Biochemist: The target is a PRD domain-containing protein from Streptobacillus.

Target sequence: MENLKMRVDILKQAGVIDENISSNVLKVIDMFKDKYNISLNEENGSMLVTHLTMMLKRMRDGESINPLESEELEELKTFTVYENAKDIYSKIEESINQKIDENEHGFMMTHLVTLLGGN

Starting binder: DKKKTLKKLLKKIMFDEVESEFYKAIKKTSDSSKSEEAAKLFKKLLSEFHENPESVSFDDIDDKFFIFIIIIYIN

This is the structural model for those sequences.
């Protein structure tokens, strides 16, 4: 967790992200611990936090990314943890007080299903 | 199995994100020295991934993307 929050702070100090994005990423990290008892660290959360940070930057800037292919999204839905990932996805939106753009949905869900062990 | 499929998918989407951000950053910067420095770091990763995606580790993608982004945005 310490190294992960340092990674976010480095991006802020470098000017990649602003205080609002940095604060929201930190809120999501805390939410994982507070609501799901998942302590994000560099080993399990580095990729998720990097993605979350860049996703928020794209949304701030009005930029988009090509969405996950429909076949790939259907594959994600076959995982037992998919419903748990959907719940976390909603809690991320609550933590950052904004909706995640539709074109970001599949990418974030892939990270969440992976975090939950991919069962 | 499903875990191998999921890891493959995760690696693909991480690389897609990295590639998208790379081309956006190159387009926005007029400073050719920043662009060359970032491109040097990233071109090797892109080449390795296109040649053999399974040879590129998650840590390698994540760390190089982190460093690449910092180089582009240092003012």
């Amino acid at each position: 967790m310490e190294n992960l929050k340092m990674r976010v702070d480095i991006l802020k100090q470098a000017g990649v992200i602003d205080e609002n994005i940095s604060s929201n990423v930190l809120k999501v990290i805390d939410m994982f611990k507070d609501k799901y008892n998942i302590s994000l660290n560099e080993e399990n959360g580095s990729m998720l936090v990097t993605h979350l940070t860049m996703m928020l930057k794209r949304m701030r800037d009005g930029e988009s990314i090509n969405p996950l292919e429909s076949e790939e999204l259907e594959e994600l839905k076959t995982f037992t943890v998919y419903e748990n990932a959907k719940d976390i996805y909603s809690k991320i939106e609550e933590s950052i007080n904004q909706k995640i753009d539709e074109n970001e949905h599949g990418f974030m869900m892939t990270h969440l299903v992976t975090l939950l062990g991919g069962n | 199995d499903k875990k191998k499929t999921l890891k493959k998918l995760l690696k693909k989407i991480m690389f897609d994100e990295v590639e998208s951000e790379f081309y956006k950053a190159i387009k926005k910067t007029s400073d050719s020295s920043k662009s060359e420095e970032a491109a040097k770091l990233f071109k090797k990763l892109l080449s390795e991934f296109h040649e053999n995606p399974e040879s590129v580790s998650f840590d390698d993608i994540d760390d190089k993307f982190f460093i690449f982004i910092i180089i582009i945005y240092i003012n």

Structural biologist: Every structure and binding effect here is a computed prediction, not a measurement.

Biochemist: What does I13V do in the binder's first helix?

Structural biologist: It is predicted to be beneficial. Valine keeps isoleucine's contacts with target Phe107 and Thr110, so these don't explain the gain. This becomes the best design so far, which variants build on and are compared with until another improves on it.

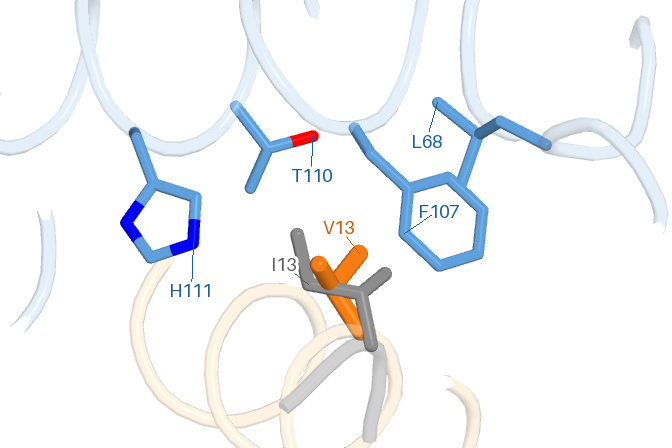
I13V beside target Phe107 and Thr110, with the old side chain gray, the new orange and target residues blue. Dashes in these pictures mark polar contacts in a single prediction; the description keeps to bonds found in a majority of the models.

Biochemist: And I69A with Y73F, in the third helix?

Structural biologist: The predicted effect is negative. Alanine largely gives up Ile69's contacts with target Val16 and Met54, while Phe73 keeps target Val16 but loses Lys57. Either substitution could be responsible.

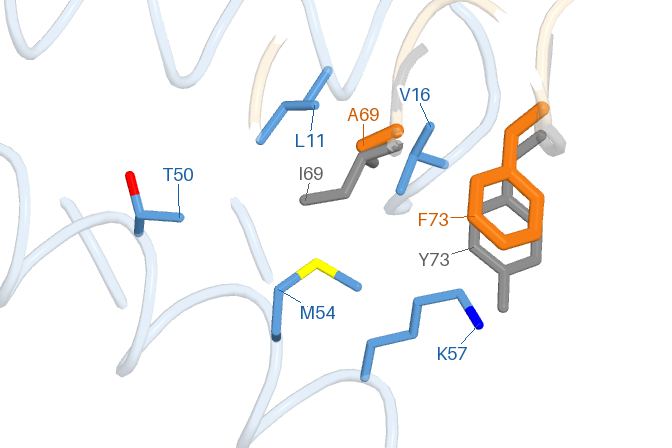
I69A and Y73F near target Val16, Met54 and Lys57.

Biochemist: What about D16M in the first helix?

Structural biologist: It is predicted to be neutral. Methionine stays against target Phe107 and also reaches Leu68, to no evident advantage, so the binder keeps Asp16.

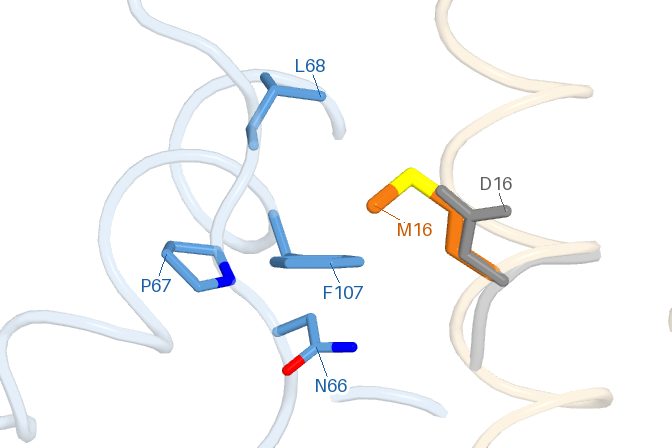
D16M with target Leu68 and Phe107.

Biochemist: How does D62L fare in the third helix?

Structural biologist: This variant is predicted to bind more tightly. Aspartate forms a salt bridge with target Arg7 and hydrogen bonds with Ser46 and Thr50; leucine rests against all three instead. It may fill the site without the cost of stripping water from a charge. D62L joins I13V in the best design so far.

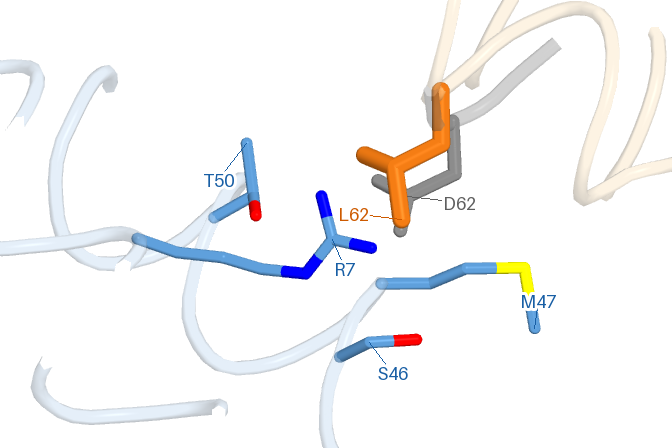
D62L among target Arg7, Ser46 and Thr50.

Biochemist: Further along that helix, F66L with I70L?

Structural biologist: They are expected to reduce affinity sharply. Binder Phe66 spans target Arg7, Ile10, Leu11 and Thr50, whereas leucine retains only Arg7. Binder Leu70 sits more closely against target Ile10, but that doesn't rescue the pair.

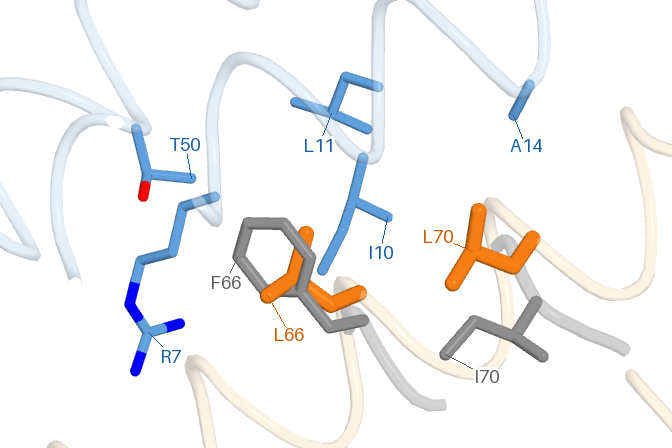
F66L and I70L facing target Arg7, Ile10, Leu11 and Thr50.

Biochemist: And F66L with S20Y in the first helix?

Structural biologist: The predicted effect is strongly negative. Binder Ser20 only grazes the target, and tyrosine gains contact with its Arg58 and Ile65. However, Leu66 loses target Arg7 and Ile10, which casts suspicion on the shared F66L.

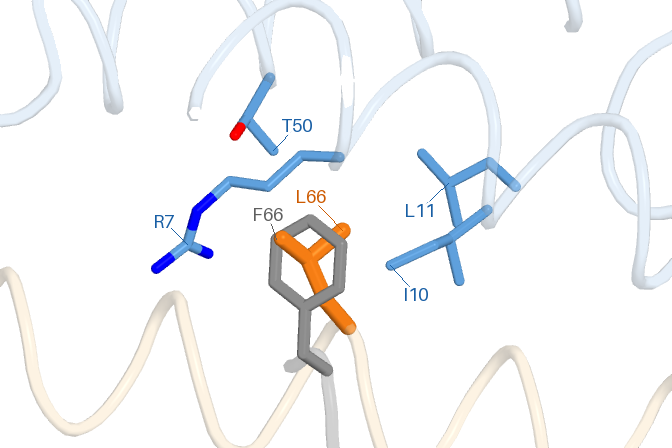
F66L near target Arg7, Ile10, Leu11 and Thr50.

Biochemist: What happens with L6D and F65R?

Structural biologist: They are expected to hurt badly, and the pose shifts. Asp6 keeps target Phe79 but loses Val113 and Thr114. Arg65 abandons target Leu11, Thr50 and Met54 and approaches the similarly charged Arg58. Both put charges on largely nonpolar surfaces, a plausible cause, though their effects aren't separated.

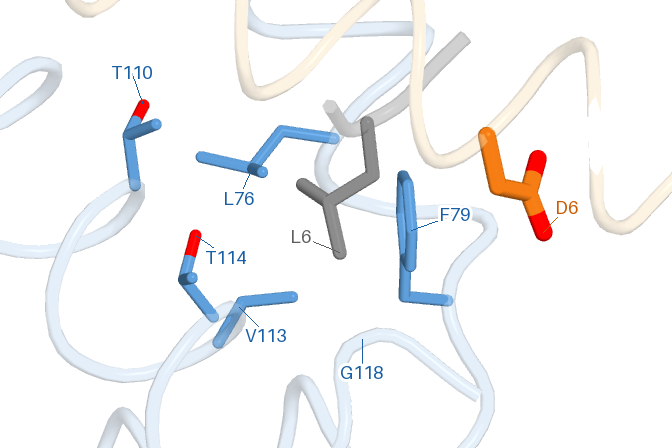
L6D beside target Phe79, Val113 and Thr114.

Biochemist: How about D16M together with S20Y?

Structural biologist: That variant is predicted to bind more weakly. Met16 still meets target Phe107, and Tyr20 adds a hydrogen bond to target Glu63. Binder Lys24 loses its bond to the backbone of target Ser64, but the contacts give no clear cause.

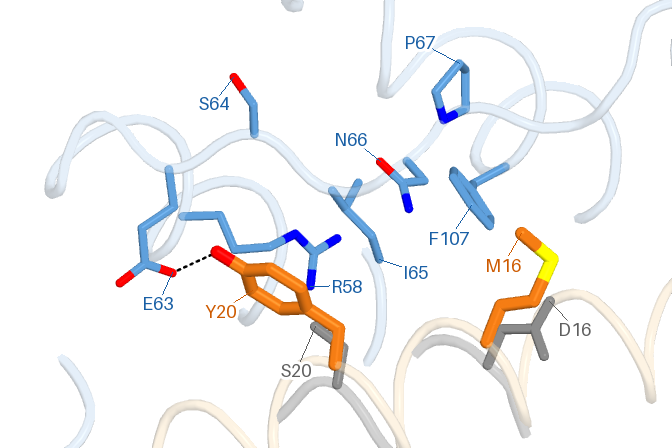
D16M and S20Y with target Glu63, Ser64 and Phe107.

Biochemist: What does Y73A do?

Structural biologist: It is predicted to be deleterious. Tyrosine covers target Ala14 and Val16, which alanine hardly reaches, probably leaving that nonpolar patch exposed.

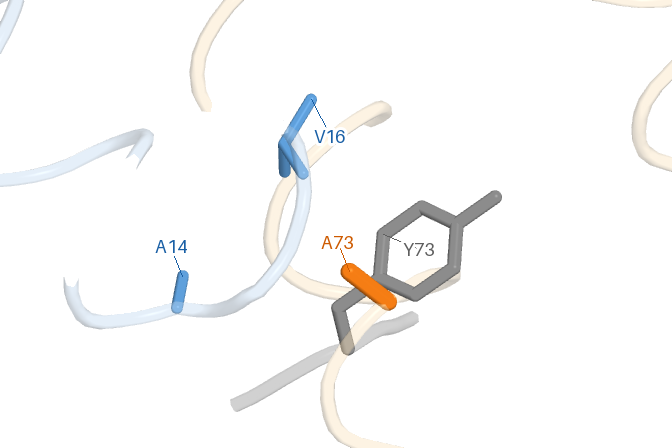
Y73A next to target Ala14 and Val16.

Biochemist: And L9I, in the first helix?

Structural biologist: It is expected to hurt. Isoleucine keeps target Glu72 but trades Leu76 and Thr110 for Glu75. The two side chains are the same size, so branching nearer the backbone may fit less well.

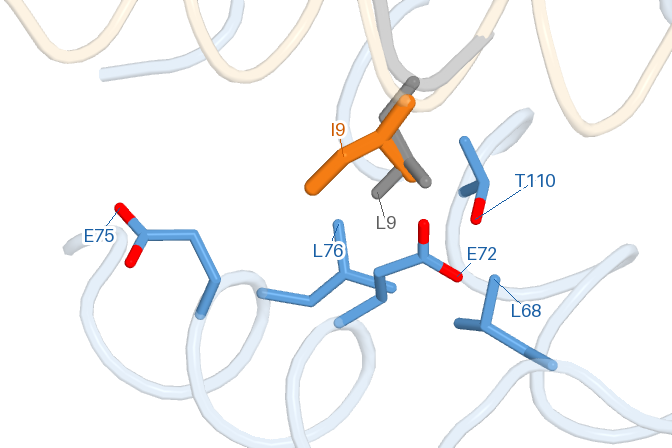
L9I among target Glu72, Glu75, Leu76 and Thr110.

Biochemist: What about S20Y alone?

Structural biologist: The predicted effect is neutral, so serine stays. Tyrosine lies against target Arg58 and the Glu63 to Ile65 loop, hydrogen bonding to Glu63. Binder Lys24 again loses its bond to target Ser64, perhaps cancelling the gain.

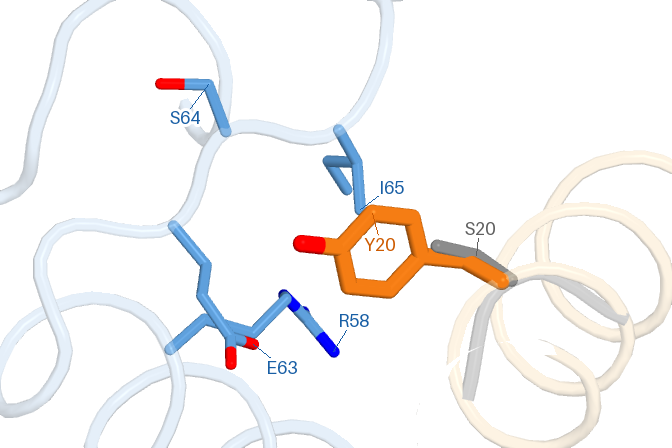
S20Y with target Arg58, Glu63, Ser64 and Ile65.

Biochemist: How do L9Y and F66A fare?

Structural biologist: They are predicted to be highly deleterious. No reliable pose emerges, so the new contacts are unknown. Tyrosine might crowd the space by target Leu76 and Thr110, while alanine removes the ring covering target Ile10 and Leu11.

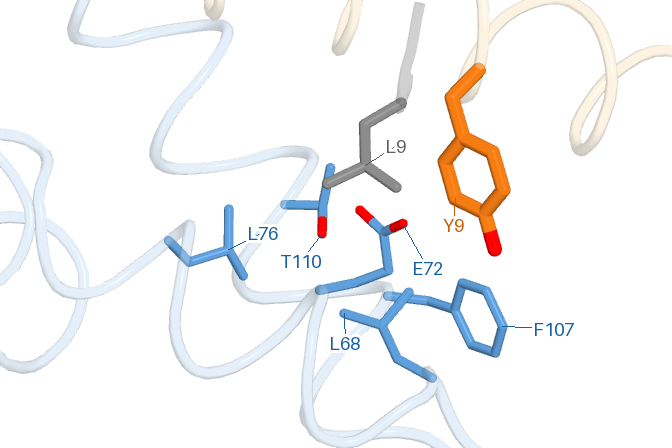
L9Y near target Glu72, Leu76 and Thr110.

Biochemist: And D59E, in the third helix?

Structural biologist: It is expected to make little difference and isn't kept. Neither acidic side chain maintains contact with the target.

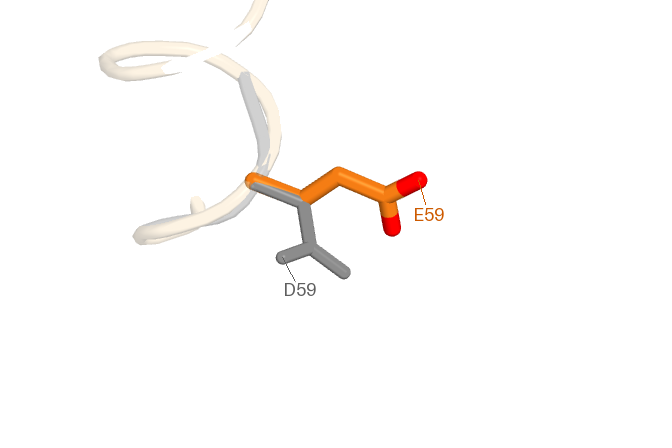
D59E, with no target residue close enough to draw.

Biochemist: What does L62R do?

Structural biologist: This variant is predicted to bind far more weakly. Arginine gains a salt bridge to target Glu42 and a hydrogen bond to Ser46, but loses leucine's contact with Thr50 and brings positive charge beside target Arg7. Repulsion and poorer packing probably outweigh the new bonds.

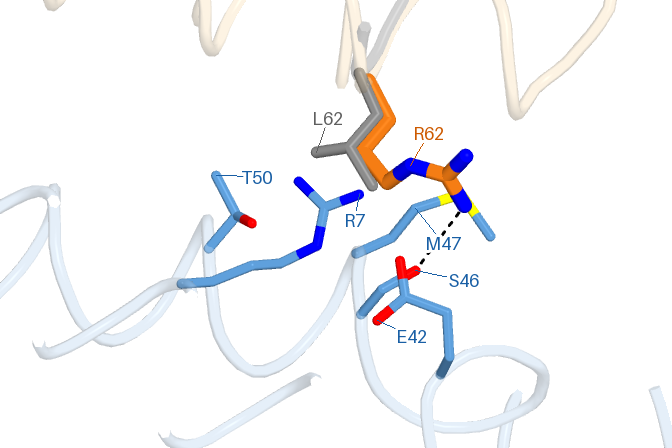
L62R among target Arg7, Glu42, Ser46 and Thr50.

Biochemist: How about L46S with I69V?

Structural biologist: The pair is expected to enhance affinity. Binder position 46, in the second helix, has no lasting target contact either way, and Val69 keeps target Leu11 while losing Val16. The contacts don't explain the gain, and neither substitution can take sole credit. Both enter the best design so far.

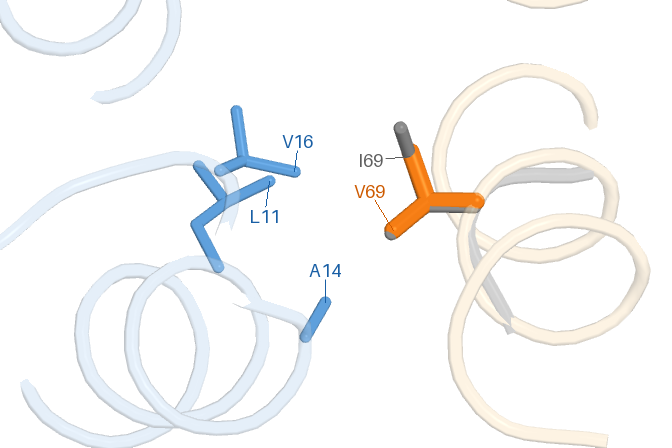
I69V beside target Leu11, Ala14 and Val16.

Biochemist: And E17G with Y73A?

Structural biologist: The predicted effect is severely negative, with no dependable pose. Glycine removes the side chain that hydrogen bonds to target His51 and pairs with Arg58, and may loosen the first helix. Y73A is already expected to hurt alone, so glycine's share is uncertain.

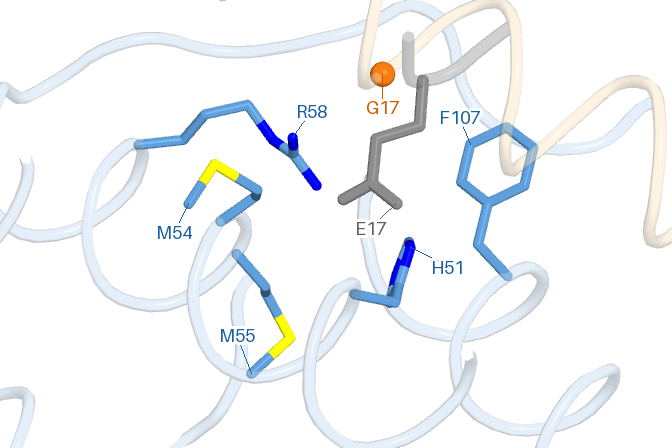
E17G facing target His51 and Arg58.

Biochemist: What about D59E with F68I?

Structural biologist: Together they are predicted to be neutral, and neither is kept. These third-helix positions make no consistent target contact before or after.

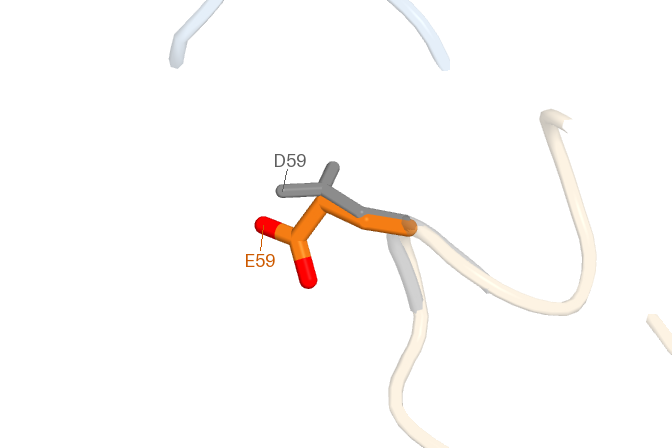
D59E, without any target residue near enough to show.

Biochemist: How do L45Y and F66L fare?

Structural biologist: They are expected to reduce affinity greatly. Binder position 45, in the second helix, doesn't steadily engage the target with either residue, while Leu66 keeps only target Leu11 among the ring's partners.

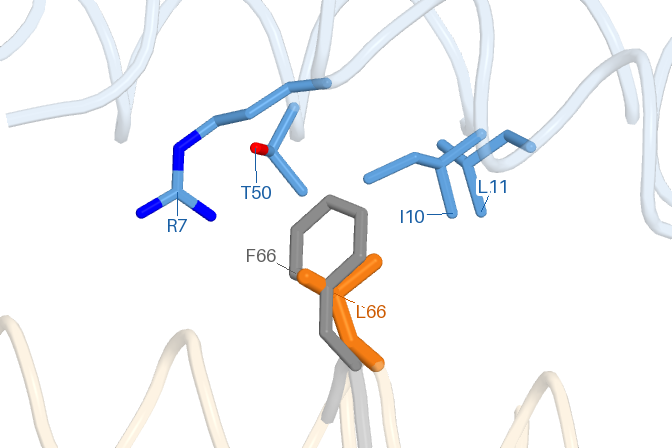
F66L with target Arg7, Ile10, Leu11 and Thr50.

Biochemist: And F66L by itself?

Structural biologist: It is predicted to be strongly deleterious. Leucine again keeps target Leu11 and loses Arg7, Ile10 and Thr50. The broad aromatic ring apparently spans a surface that leucine cannot, which could account for the paired F66L results too.

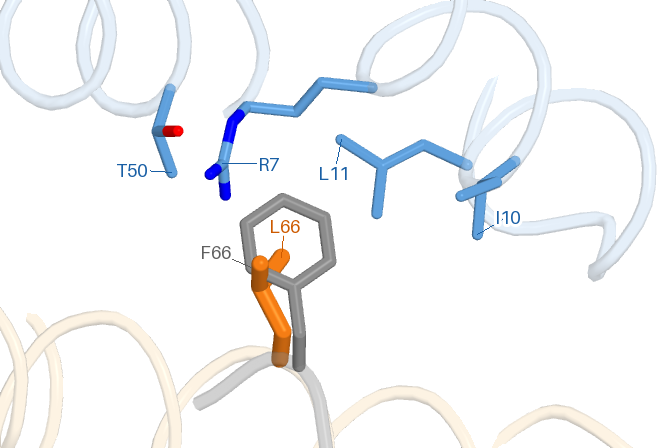
F66L beside target Arg7, Ile10, Leu11 and Thr50.

Biochemist: Which design is best overall?

Structural biologist: The one carrying I13V, L46S, D62L and I69V. It is predicted to bind far more tightly than the start, with a confidently modeled interface.

Final binder: DKKKTLKKLLKKVMFDEVESEFYKAIKKTSDSSKSEEAAKLFKKLSSEFHENPESVSFDDILDKFFIFVIIIYIN

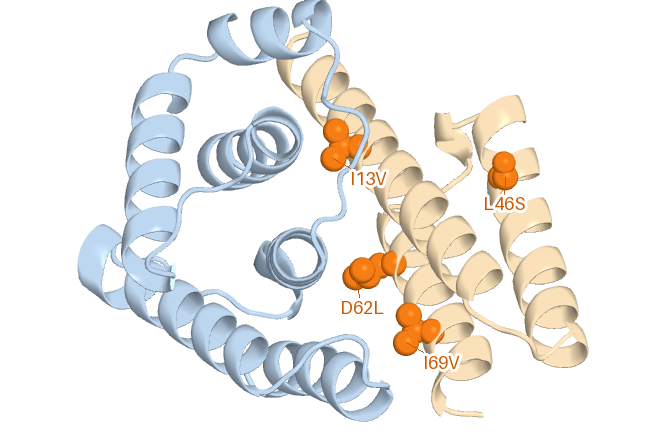
The final complex, with the target pale blue, the binder pale orange and the substituted side chains as orange spheres.

Biochemist: So what does this target want from a binder?

Structural biologist: The predictions favor two helices with well-fitted nonpolar faces. On the binder's third helix, the clearest preference is for aromatic Phe66 over target Arg7, Ile10, Leu11 and Thr50. Position 62 favors leucine over aspartate or arginine, 73 favors tyrosine over alanine, and 69 accommodates valine.

On the first helix, they favor leucine at 9 and the compact valine at 13, both against target Thr110. Binder Leu6 and Phe65 appear to supply further nonpolar anchors, and Glu17 a polar one to target His51 and Arg58, although that evidence comes from paired substitutions.

They argue against shrinking binder Phe66 or Tyr73, placing positive charge beside target Arg7, or putting charges on the nonpolar face. Extra contacts from binder positions 16 and 20 bring no predicted gain separately, and are expected to hurt together.